Designing a nanobody against ClpS, one substitution at a time

The target was the bacterial ATP-dependent Clp protease adapter protein ClpS.

Target sequence: MGPESPDSIPPHGPGNGDGDQDLDIGVVVRPRTRTRKPSMYKVLMLNDDYTPMEFVVHVLERFFAKTRDEATSIMLQVHQRGVGICGVFTYEVAESKVTQVMDLARQNQHPLQCTIEKD

Starting nanobody sequence: EVQLVESGGRLVRTGGSLRLSCAASGLTSSDYLASWFRQAPGKEREVVADIVLGNGVVWHADFVKGRFTISRDNAKNTVYLQMNSLKPEDTAVYYCARPTHGYFNGPYHWGQGTQVTVSS

Folding the sequences together gives this model.
């Protein structure tokens, strides 16, 4: 084949016995063992002057499954370091968490901010 | 009205230990943050440690880690700062503080301060 060389084709070189093992283009059942796991993302909480401490702890318990002690420790990190890590998730879950937190904060008229950072 | 009274500051030698106390009156809630700050001459006031009174979770600044420990006795409305392995650079006025509201950076109630002097 040309040109295919270049081939290509798919999968080219794979012929060996005929059998079913090399059905590159037609093998629908060959699972795509895409080994790339989804990238993981940190949800970060940012310090501000006006969000109550109890609200921050509540958010961490409610949306990030933290115990009260864990949530309190993260709250202190947010206060003293300017940022705290709330959890690590796939992109879609992290984005959903950020949305939930910021929606609740705005409903309660708090300026709390969260963002995502690739882990 | 919250009133905070620090005690225990004095002259100590390098390597010594000291415990500061902060007695509070007028507290109305169990979940308040209590903090120790210090201010050396010519420097900005800086946070030393925090404790959440409701559950005892603590935070210590890096420059005191392993040497200072904040603690509380809720029955006495008192917060402590245990200071070990003291160095001359720990010389400062030490203040206890509580936020006026439940906000991190809002106004604080401050004590009068207690002087700690560490001599070589």
């Amino acid at each position: 084949m040309g040109p295919e060389s270049p081939d290509s084709i798919p999968p080219h070189g794979p012929g060996n016995g005929d059998g079913d093992q090399d059905l590159d283009i037609g093998v629908v059942v060959r699972p795509r063992t895409r080994t790339r796991k989804p990238s993981m993302y940190k949800v970060l909480m940012l310090n501000d002057d006006y969000t109550p401490m109890e609200f921050v702890v509540h958010v961490l318990e409610r949306f990030f499954a933290k115990t009260r002690d864990e949530a309190t420790s993260i709250m202190l990190q947010v206060h003293q370091r300017g940022v705290g890590i709330c959890g690590v998730f796939t992109y879609e879950v992290a984005e959903s968490k950020v949305t939930q937190v910021m929606d609740l904060a705005r409903q309660n008229q708090h300026p709390l901010q969260c963002t995502i950072e690739k882990d | 009205e919250v009133q905070l009274v620090e005690s225990g500051g004095r002259l100590v030698r390098t390597g010594g230990s000291l415990r500061l106390s902060c007695a509070a009156s007028g507290l109305t809630s169990s979940d308040y943050l209590a903090s120790w700050f210090r201010q050396a001459p010519g420097k900005e006031r800086e946070v030393v440690a925090d404790i959440v009174l409701g559950n005892g979770v603590v935070w210590h600044a890096d420059f005191v880690k392993g040497r200072f420990t904040i603690s509380r006795d809720n029955a006495k409305n008192t917060v402590y700062l245990q200071m070990n392995s003291l160095k001359p650079e720990d010389t400062a006025v030490y203040y206890c503080a509580r936020p006026t509201h439940g906000y991190f950076n809002g106004p604080y109630h401050w004590g009068q301060g207690t002087q700690v002097t560490v001599s070589s």

Every structure and binding outcome described here came from computational prediction, and none was measured.

The first mutant changed the binder's Val57 to Tyr in CDR2 (residues are numbered sequentially along each chain). Benchmarked against the running best, which was then the starting design, it ranked far lower for predicted binding. Valine had rested against Asp69, Thr72 and Ser73 on a target helix. With tyrosine, the nanobody could not be placed reliably, so no new contacts could be read, but the large ring may have lacked room.

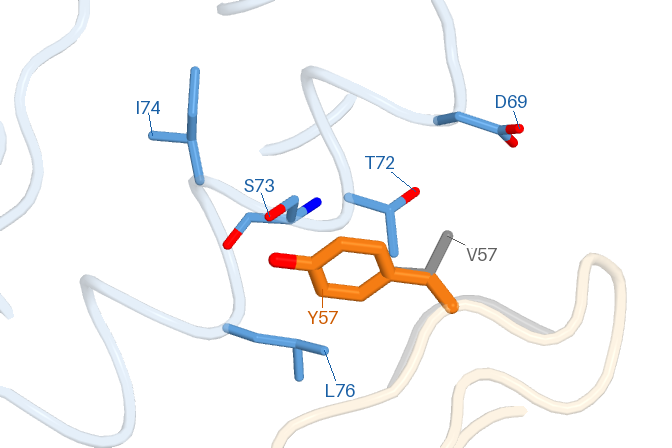
Binder Val57 to Tyr, laid onto the earlier design's pose, with the old side chain in gray, the new one in orange and target Asp69, Thr72, Ser73, Ile74 and Leu76 in blue. Here and below, any dashes link polar atoms that lie close in one sampled model; the text follows the consensus of the predictions, so the two can differ.

Changing the binder's Val57 to Leu came out far worse than the running best in the prediction. Again there was no dependable bound arrangement. Leucine is hydrophobic like valine, but it is longer and branches farther from the backbone. Together with the tyrosine result, this suggested that the spot suited a compact side chain, and Val57 stayed.

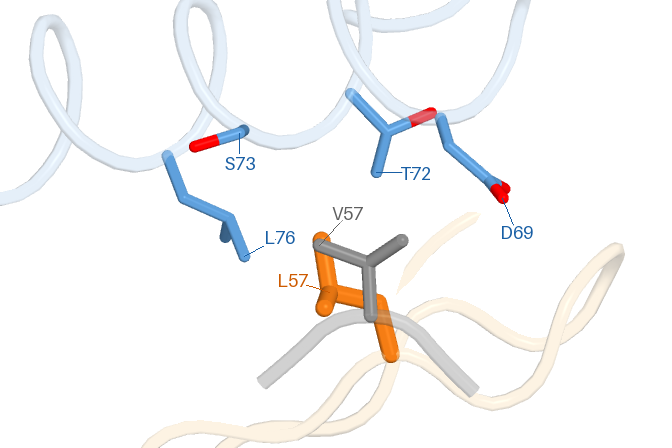
Binder Val57 to Leu, with target Asp69, Thr72, Ser73 and Leu76.

For Asn105 to Arg, in the binder's CDR3, the predicted outcome was a wash. Asparagine had touched Asp49 in a target loop and hydrogen-bonded to it. Arginine lost that bond and lay against target Asp49 and Tyr50, without forming the salt bridge its charge might suggest. The added contact may have offset the lost bond. Asn105 was retained.

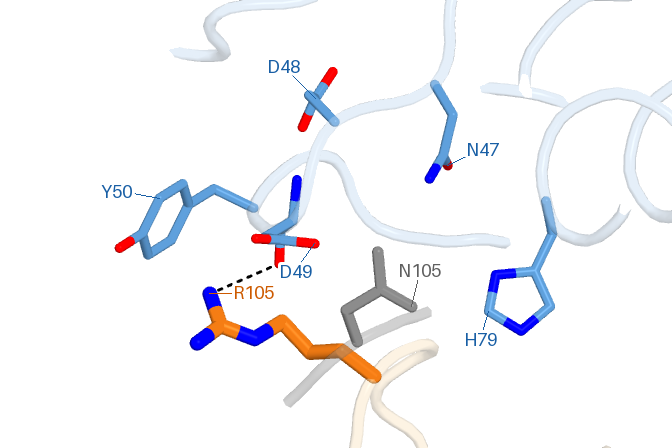
Binder Asn105 to Arg, with target Asn47, Asp48, Asp49, Tyr50 and His79.

Per the model, Gly102 to Val in the binder's CDR3 probably boosted affinity, and this mutant became the running best. Both residues made the same backbone-to-backbone hydrogen bond with target Met53, while the binder's Leu33 lost its contact with that methionine. The contacts therefore did not explain the gain. One possibility is that valine, being less flexible than glycine, helped hold the loop in its bound shape.

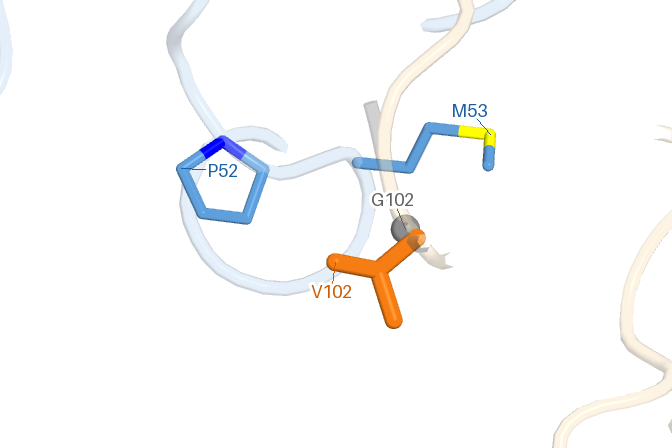
Binder Gly102 to Val, with target Pro52 and Met53.

A mutant with Tyr32 changed to Gln in CDR1 was predicted to perform on par with the running best. The tyrosine had leaned on target Met53, Glu54 and Met75, whereas glutamine found no lasting partner. Those ring contacts apparently contributed little overall, a reminder that a residue can touch the target without being essential. Tyr32 stayed.

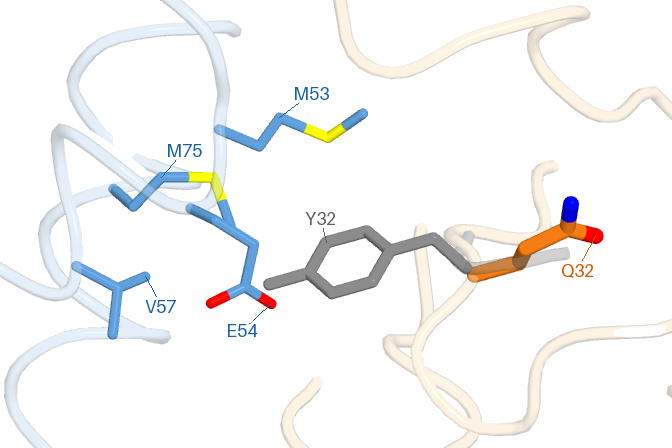
Binder Tyr32 to Gln, with target Met53, Glu54, Val57 and Met75.

Compared with the running best, Trp59 to Glu in the binder's CDR2 ranked lower for predicted binding and was set aside. Tryptophan had covered Leu76 and Gln80 on the target helix. Glutamate touched both, reached target Gln77, made a backbone hydrogen bond to Gln80 and formed a salt bridge with target Arg81. Binder Leu33 also regained target Met53. The new polar interactions, which must compete with water, were probably worth less than a broad ring lying over a leucine.

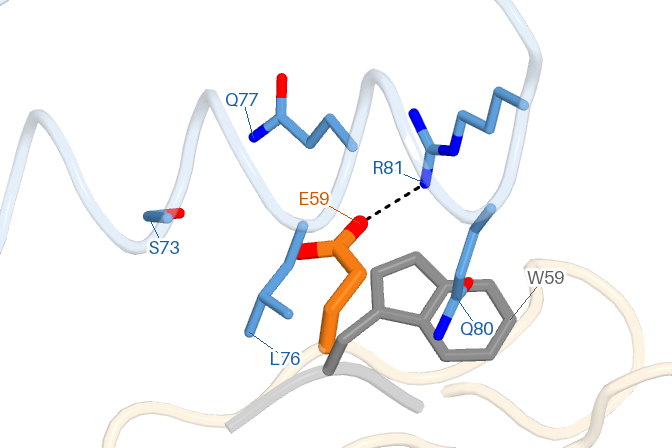
Binder Trp59 to Glu, with target Leu76, Gln77, Gln80 and Arg81.

The prediction for the binder's Trp59 to Ser was far worse than for the running best. Serine still touched target Leu76 and hydrogen-bonded to Gln80, but binder Asp50 lost its own bond to Gln80, and binder Tyr103 lost target Thr51. New contacts from binder Leu33 to target Met53, and from binder Phe104 to target Asn47 and Val78, did not compensate. Both substitutions at position 59 pointed to a need for the large nonpolar surface of tryptophan, which was kept.

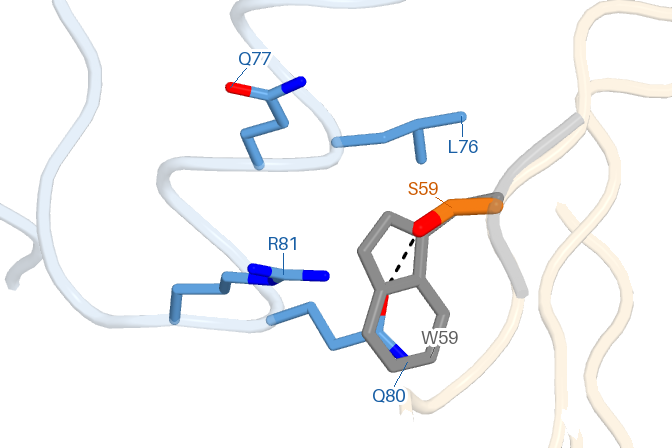
Binder Trp59 to Ser, with target Leu76, Gln77, Gln80 and Arg81.

With the running best as the point of comparison, Tyr103 to Phe in the binder's CDR3 brought neither a predicted gain nor a loss. Tyrosine had lain along target Tyr50, Thr51 and Pro52, and phenylalanine kept all but Thr51. The ring seemed to do the useful work against this loop, with the hydroxyl adding little. Tyr103 remained.

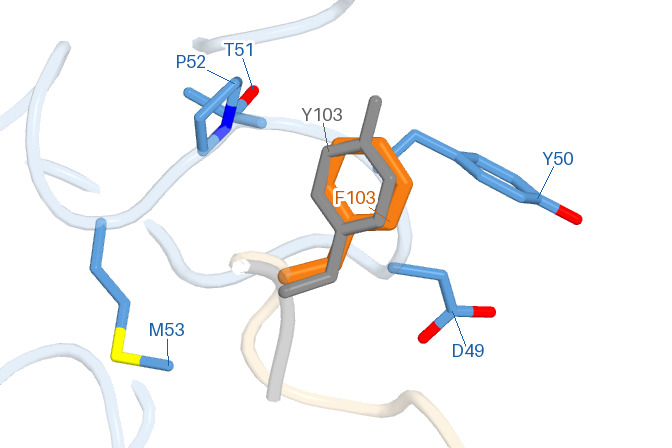
Binder Tyr103 to Phe, with target Tyr50, Thr51 and Pro52.

According to the model, Asn55 to Phe in the binder's CDR2 probably lowered affinity sharply. Asparagine had hydrogen-bonded to target Thr72, and the mutant could not be positioned on ClpS with any certainty. A phenylalanine side chain cannot make that bond and takes up more room, and either could have been the cause. The substitution was dropped.

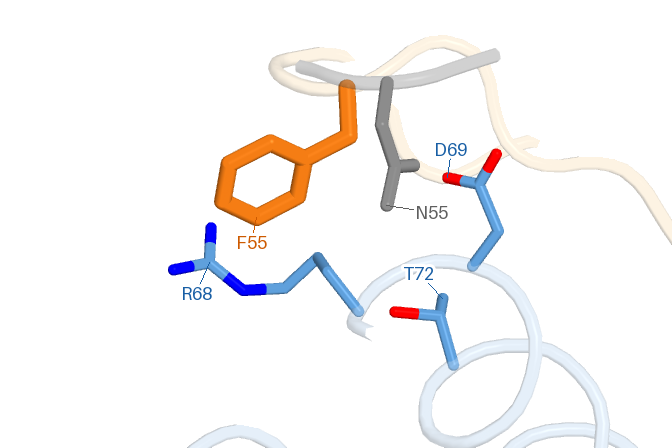
Binder Asn55 to Phe, with target Arg68, Asp69 and Thr72.

The Gly54 to Glu mutant, in CDR2, was predicted to perform better than the running best and took its place. Glycine had made no persistent contact, while the new glutamate formed a salt bridge with target Arg68. It also came near the target's own Glu54, but the attraction apparently outweighed that repulsion. Elsewhere, binder Leu33 regained target Met53 and binder Val102 met target Pro52, which may have helped too.

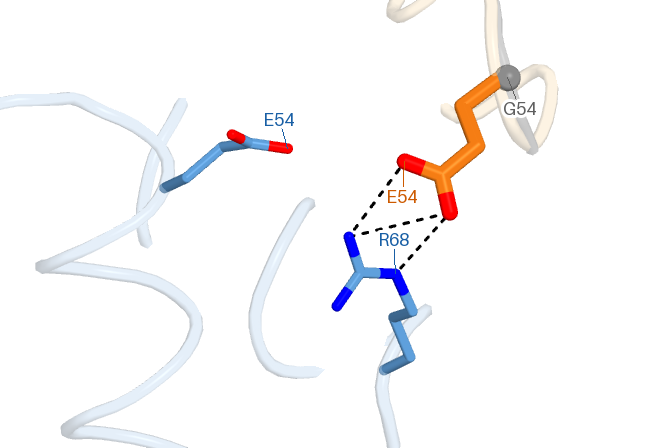
Binder Gly54 to Glu, with target Glu54 and Arg68.

Set against the new running best, Asp50 to Gly in the binder's CDR2 ranked far lower for predicted binding. Aspartate had sat against target Gln80 and hydrogen-bonded to it. The glycine mutant gave no trustworthy complex. Removing the side chain presumably cost that polar anchor and may also have loosened the start of the loop, so Asp50 stayed.

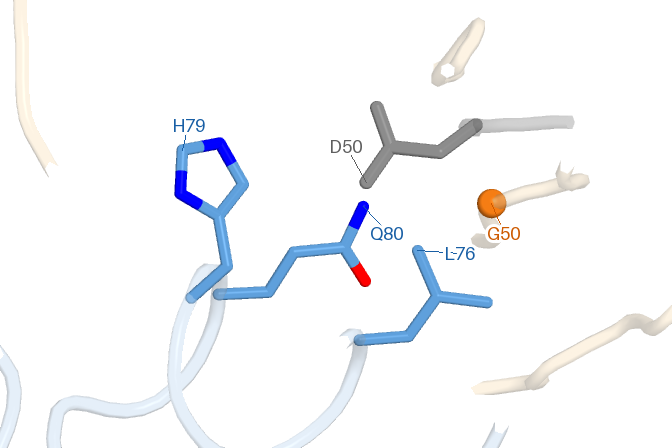
Binder Asp50 to Gly, with target Leu76, His79 and Gln80.

Leu33 to Lys, in the binder's CDR1, was computed to be about equivalent to the running best and was not carried forward. Lysine touched target Met53 as leucine had, perhaps through the hydrocarbon part of its side chain. Binder Phe104 gained contact with target Leu76 and Gln80, while binder Tyr32, Asp50 and Asn105 lost packing against target Glu54, Gln80 and Asp49, respectively. These shifts appeared to balance out.

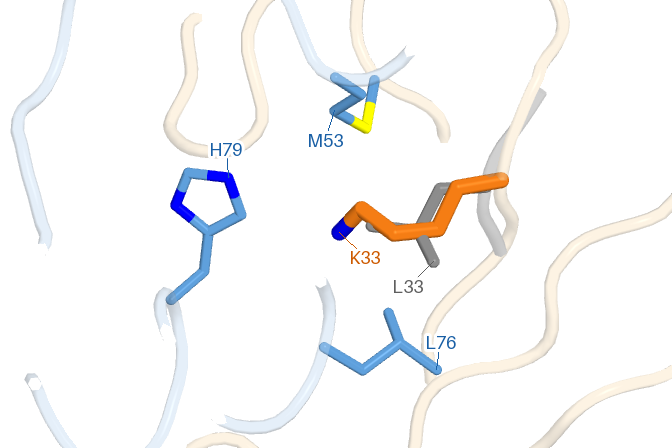
Binder Leu33 to Lys, with target Met53, Leu76 and His79.

The predicted outcome of changing the binder's Glu54 to Arg was a loss relative to the running best. The salt bridge with target Arg68 gave way to a close approach of positive charges. This supported the idea that position 54 answered mainly to Arg68, despite the target's acidic Glu54 nearby. The binder kept its glutamate.

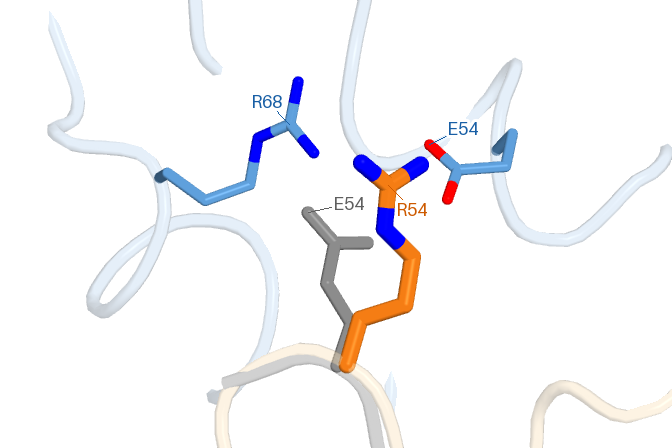
Binder Glu54 to Arg, with target Glu54 and Arg68.

The model indicated that Phe104 to Val, in the binder's CDR3, probably cut affinity by a large margin. Phenylalanine had nestled among target Asn47, Met53, Val56, Met75 and His79, of which valine reached only Met53 and His79. The smaller side chain likely left this largely hydrophobic site underfilled. Phe104 was retained.

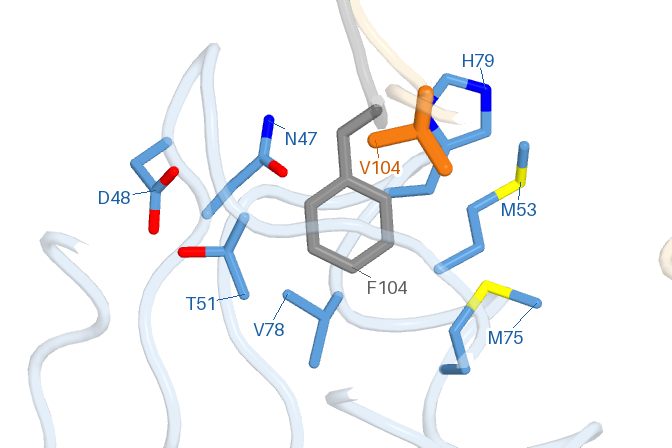
Binder Phe104 to Val, with target Asn47, Met53, Met75 and His79.

The Asn55 to His mutant was predicted to perform far worse than the running best and was discarded. The binder's asparagine had hydrogen-bonded to target Asp69 and Thr72. Histidine made neither bond and lay against target Arg68, while binder Glu54 lost its salt bridge to that arginine. As with phenylalanine, a ring seemed unable to stand in for the small amide, even though this one could in principle form hydrogen bonds.

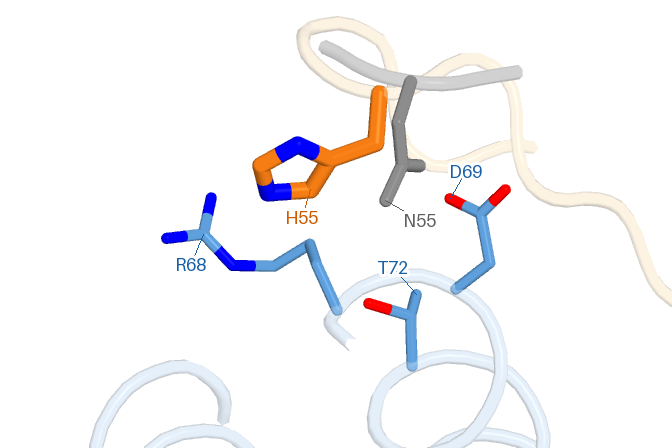
Binder Asn55 to His, with target Arg68, Asp69 and Thr72.

Benchmarked against the running best, Pro99 to Asp in the binder's CDR3 ranked lower for predicted binding. Either residue only grazed target Met53, but the mutant lost a hydrogen bond between binder Tyr108 and target His79. Proline's rigid backbone may have helped shape the loop, which would make the effect an indirect one. Pro99 stayed.

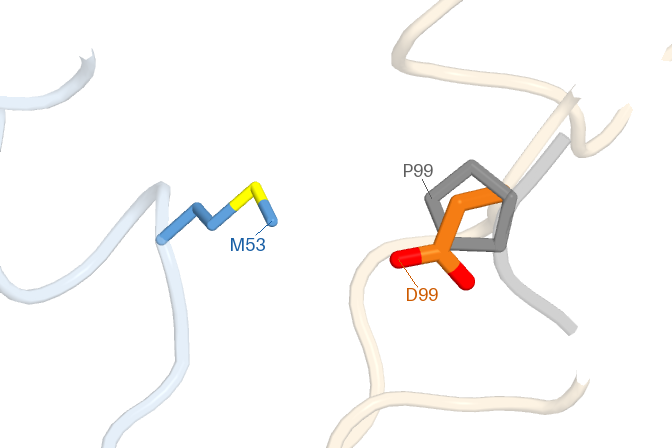
Binder Pro99 to Asp, with target Met53.

His101 to Asp, also in the binder's CDR3, came out better than the running best in the prediction and was carried forward. Neither residue did more than brush target Met53, and the changes lay elsewhere. Binder Asn105 gained a hydrogen bond to target Asn47, and binder Phe104 reached target Gln80. Meanwhile, binder Tyr32 and Phe104 lost target Met75, and binder Asp50 lost its packing against Gln80 while keeping the hydrogen bond. Aspartate may have adjusted how the loop sat, but these mixed changes did not clearly explain the gain.

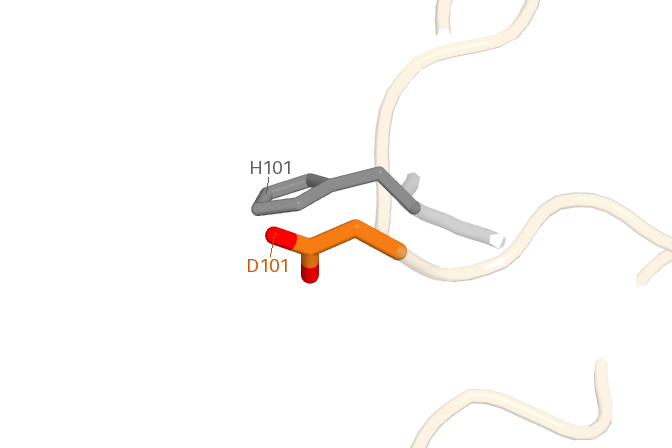
Binder His101 to Asp, with no target residue close enough to be drawn.

That mutant was the best design overall, combining Gly54 to Glu, His101 to Asp and Gly102 to Val. It ranked far above the starting design for predicted binding, and its interface was modelled with confidence.

Final nanobody sequence: EVQLVESGGRLVRTGGSLRLSCAASGLTSSDYLASWFRQAPGKEREVVADIVLENGVVWHADFVKGRFTISRDNAKNTVYLQMNSLKPEDTAVYYCARPTDVYFNGPYHWGQGTQVTVSS

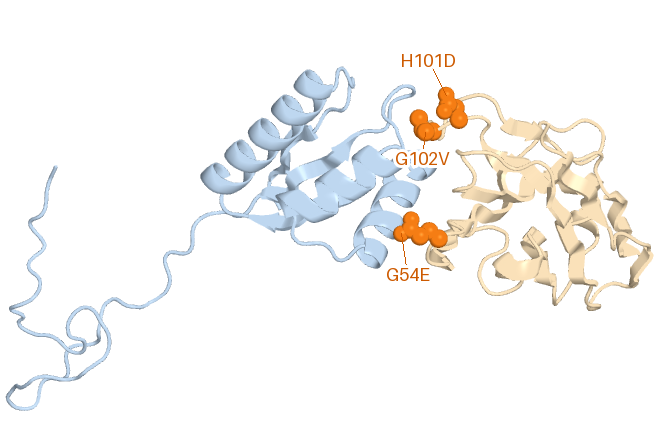
The whole final complex, with ClpS in pale blue, the nanobody in pale orange and its substituted side chains Glu54, Asp101 and Val102 as orange spheres.

Along the ClpS helix running from Arg68 to Arg81, the predictions favored a closely fitted CDR2. That meant the binder's Asp50 hydrogen-bonding to target Gln80, its small polar Asn55 bonding to target Asp69 and Thr72, its compact Val57 against the helix, and its broad Trp59 over target Leu76 and Gln80. At binder position 54, they favored a negative charge facing target Arg68.

In the binder's CDR3, they favored a large aromatic side chain at 104 beside target Met53 and His79, along with Pro99, Asp101 and Val102, possibly for their effect on loop shape. There was more freedom at binder positions 32, 33, 103 and 105, where the substitutions tried made little predicted difference. The changes to avoid, by these predictions, were extra bulk at 57, rings at 55, a positive charge at 54, aspartate at 99, and smaller side chains at 50, 59 or 104, even when the replacement offered new polar contacts.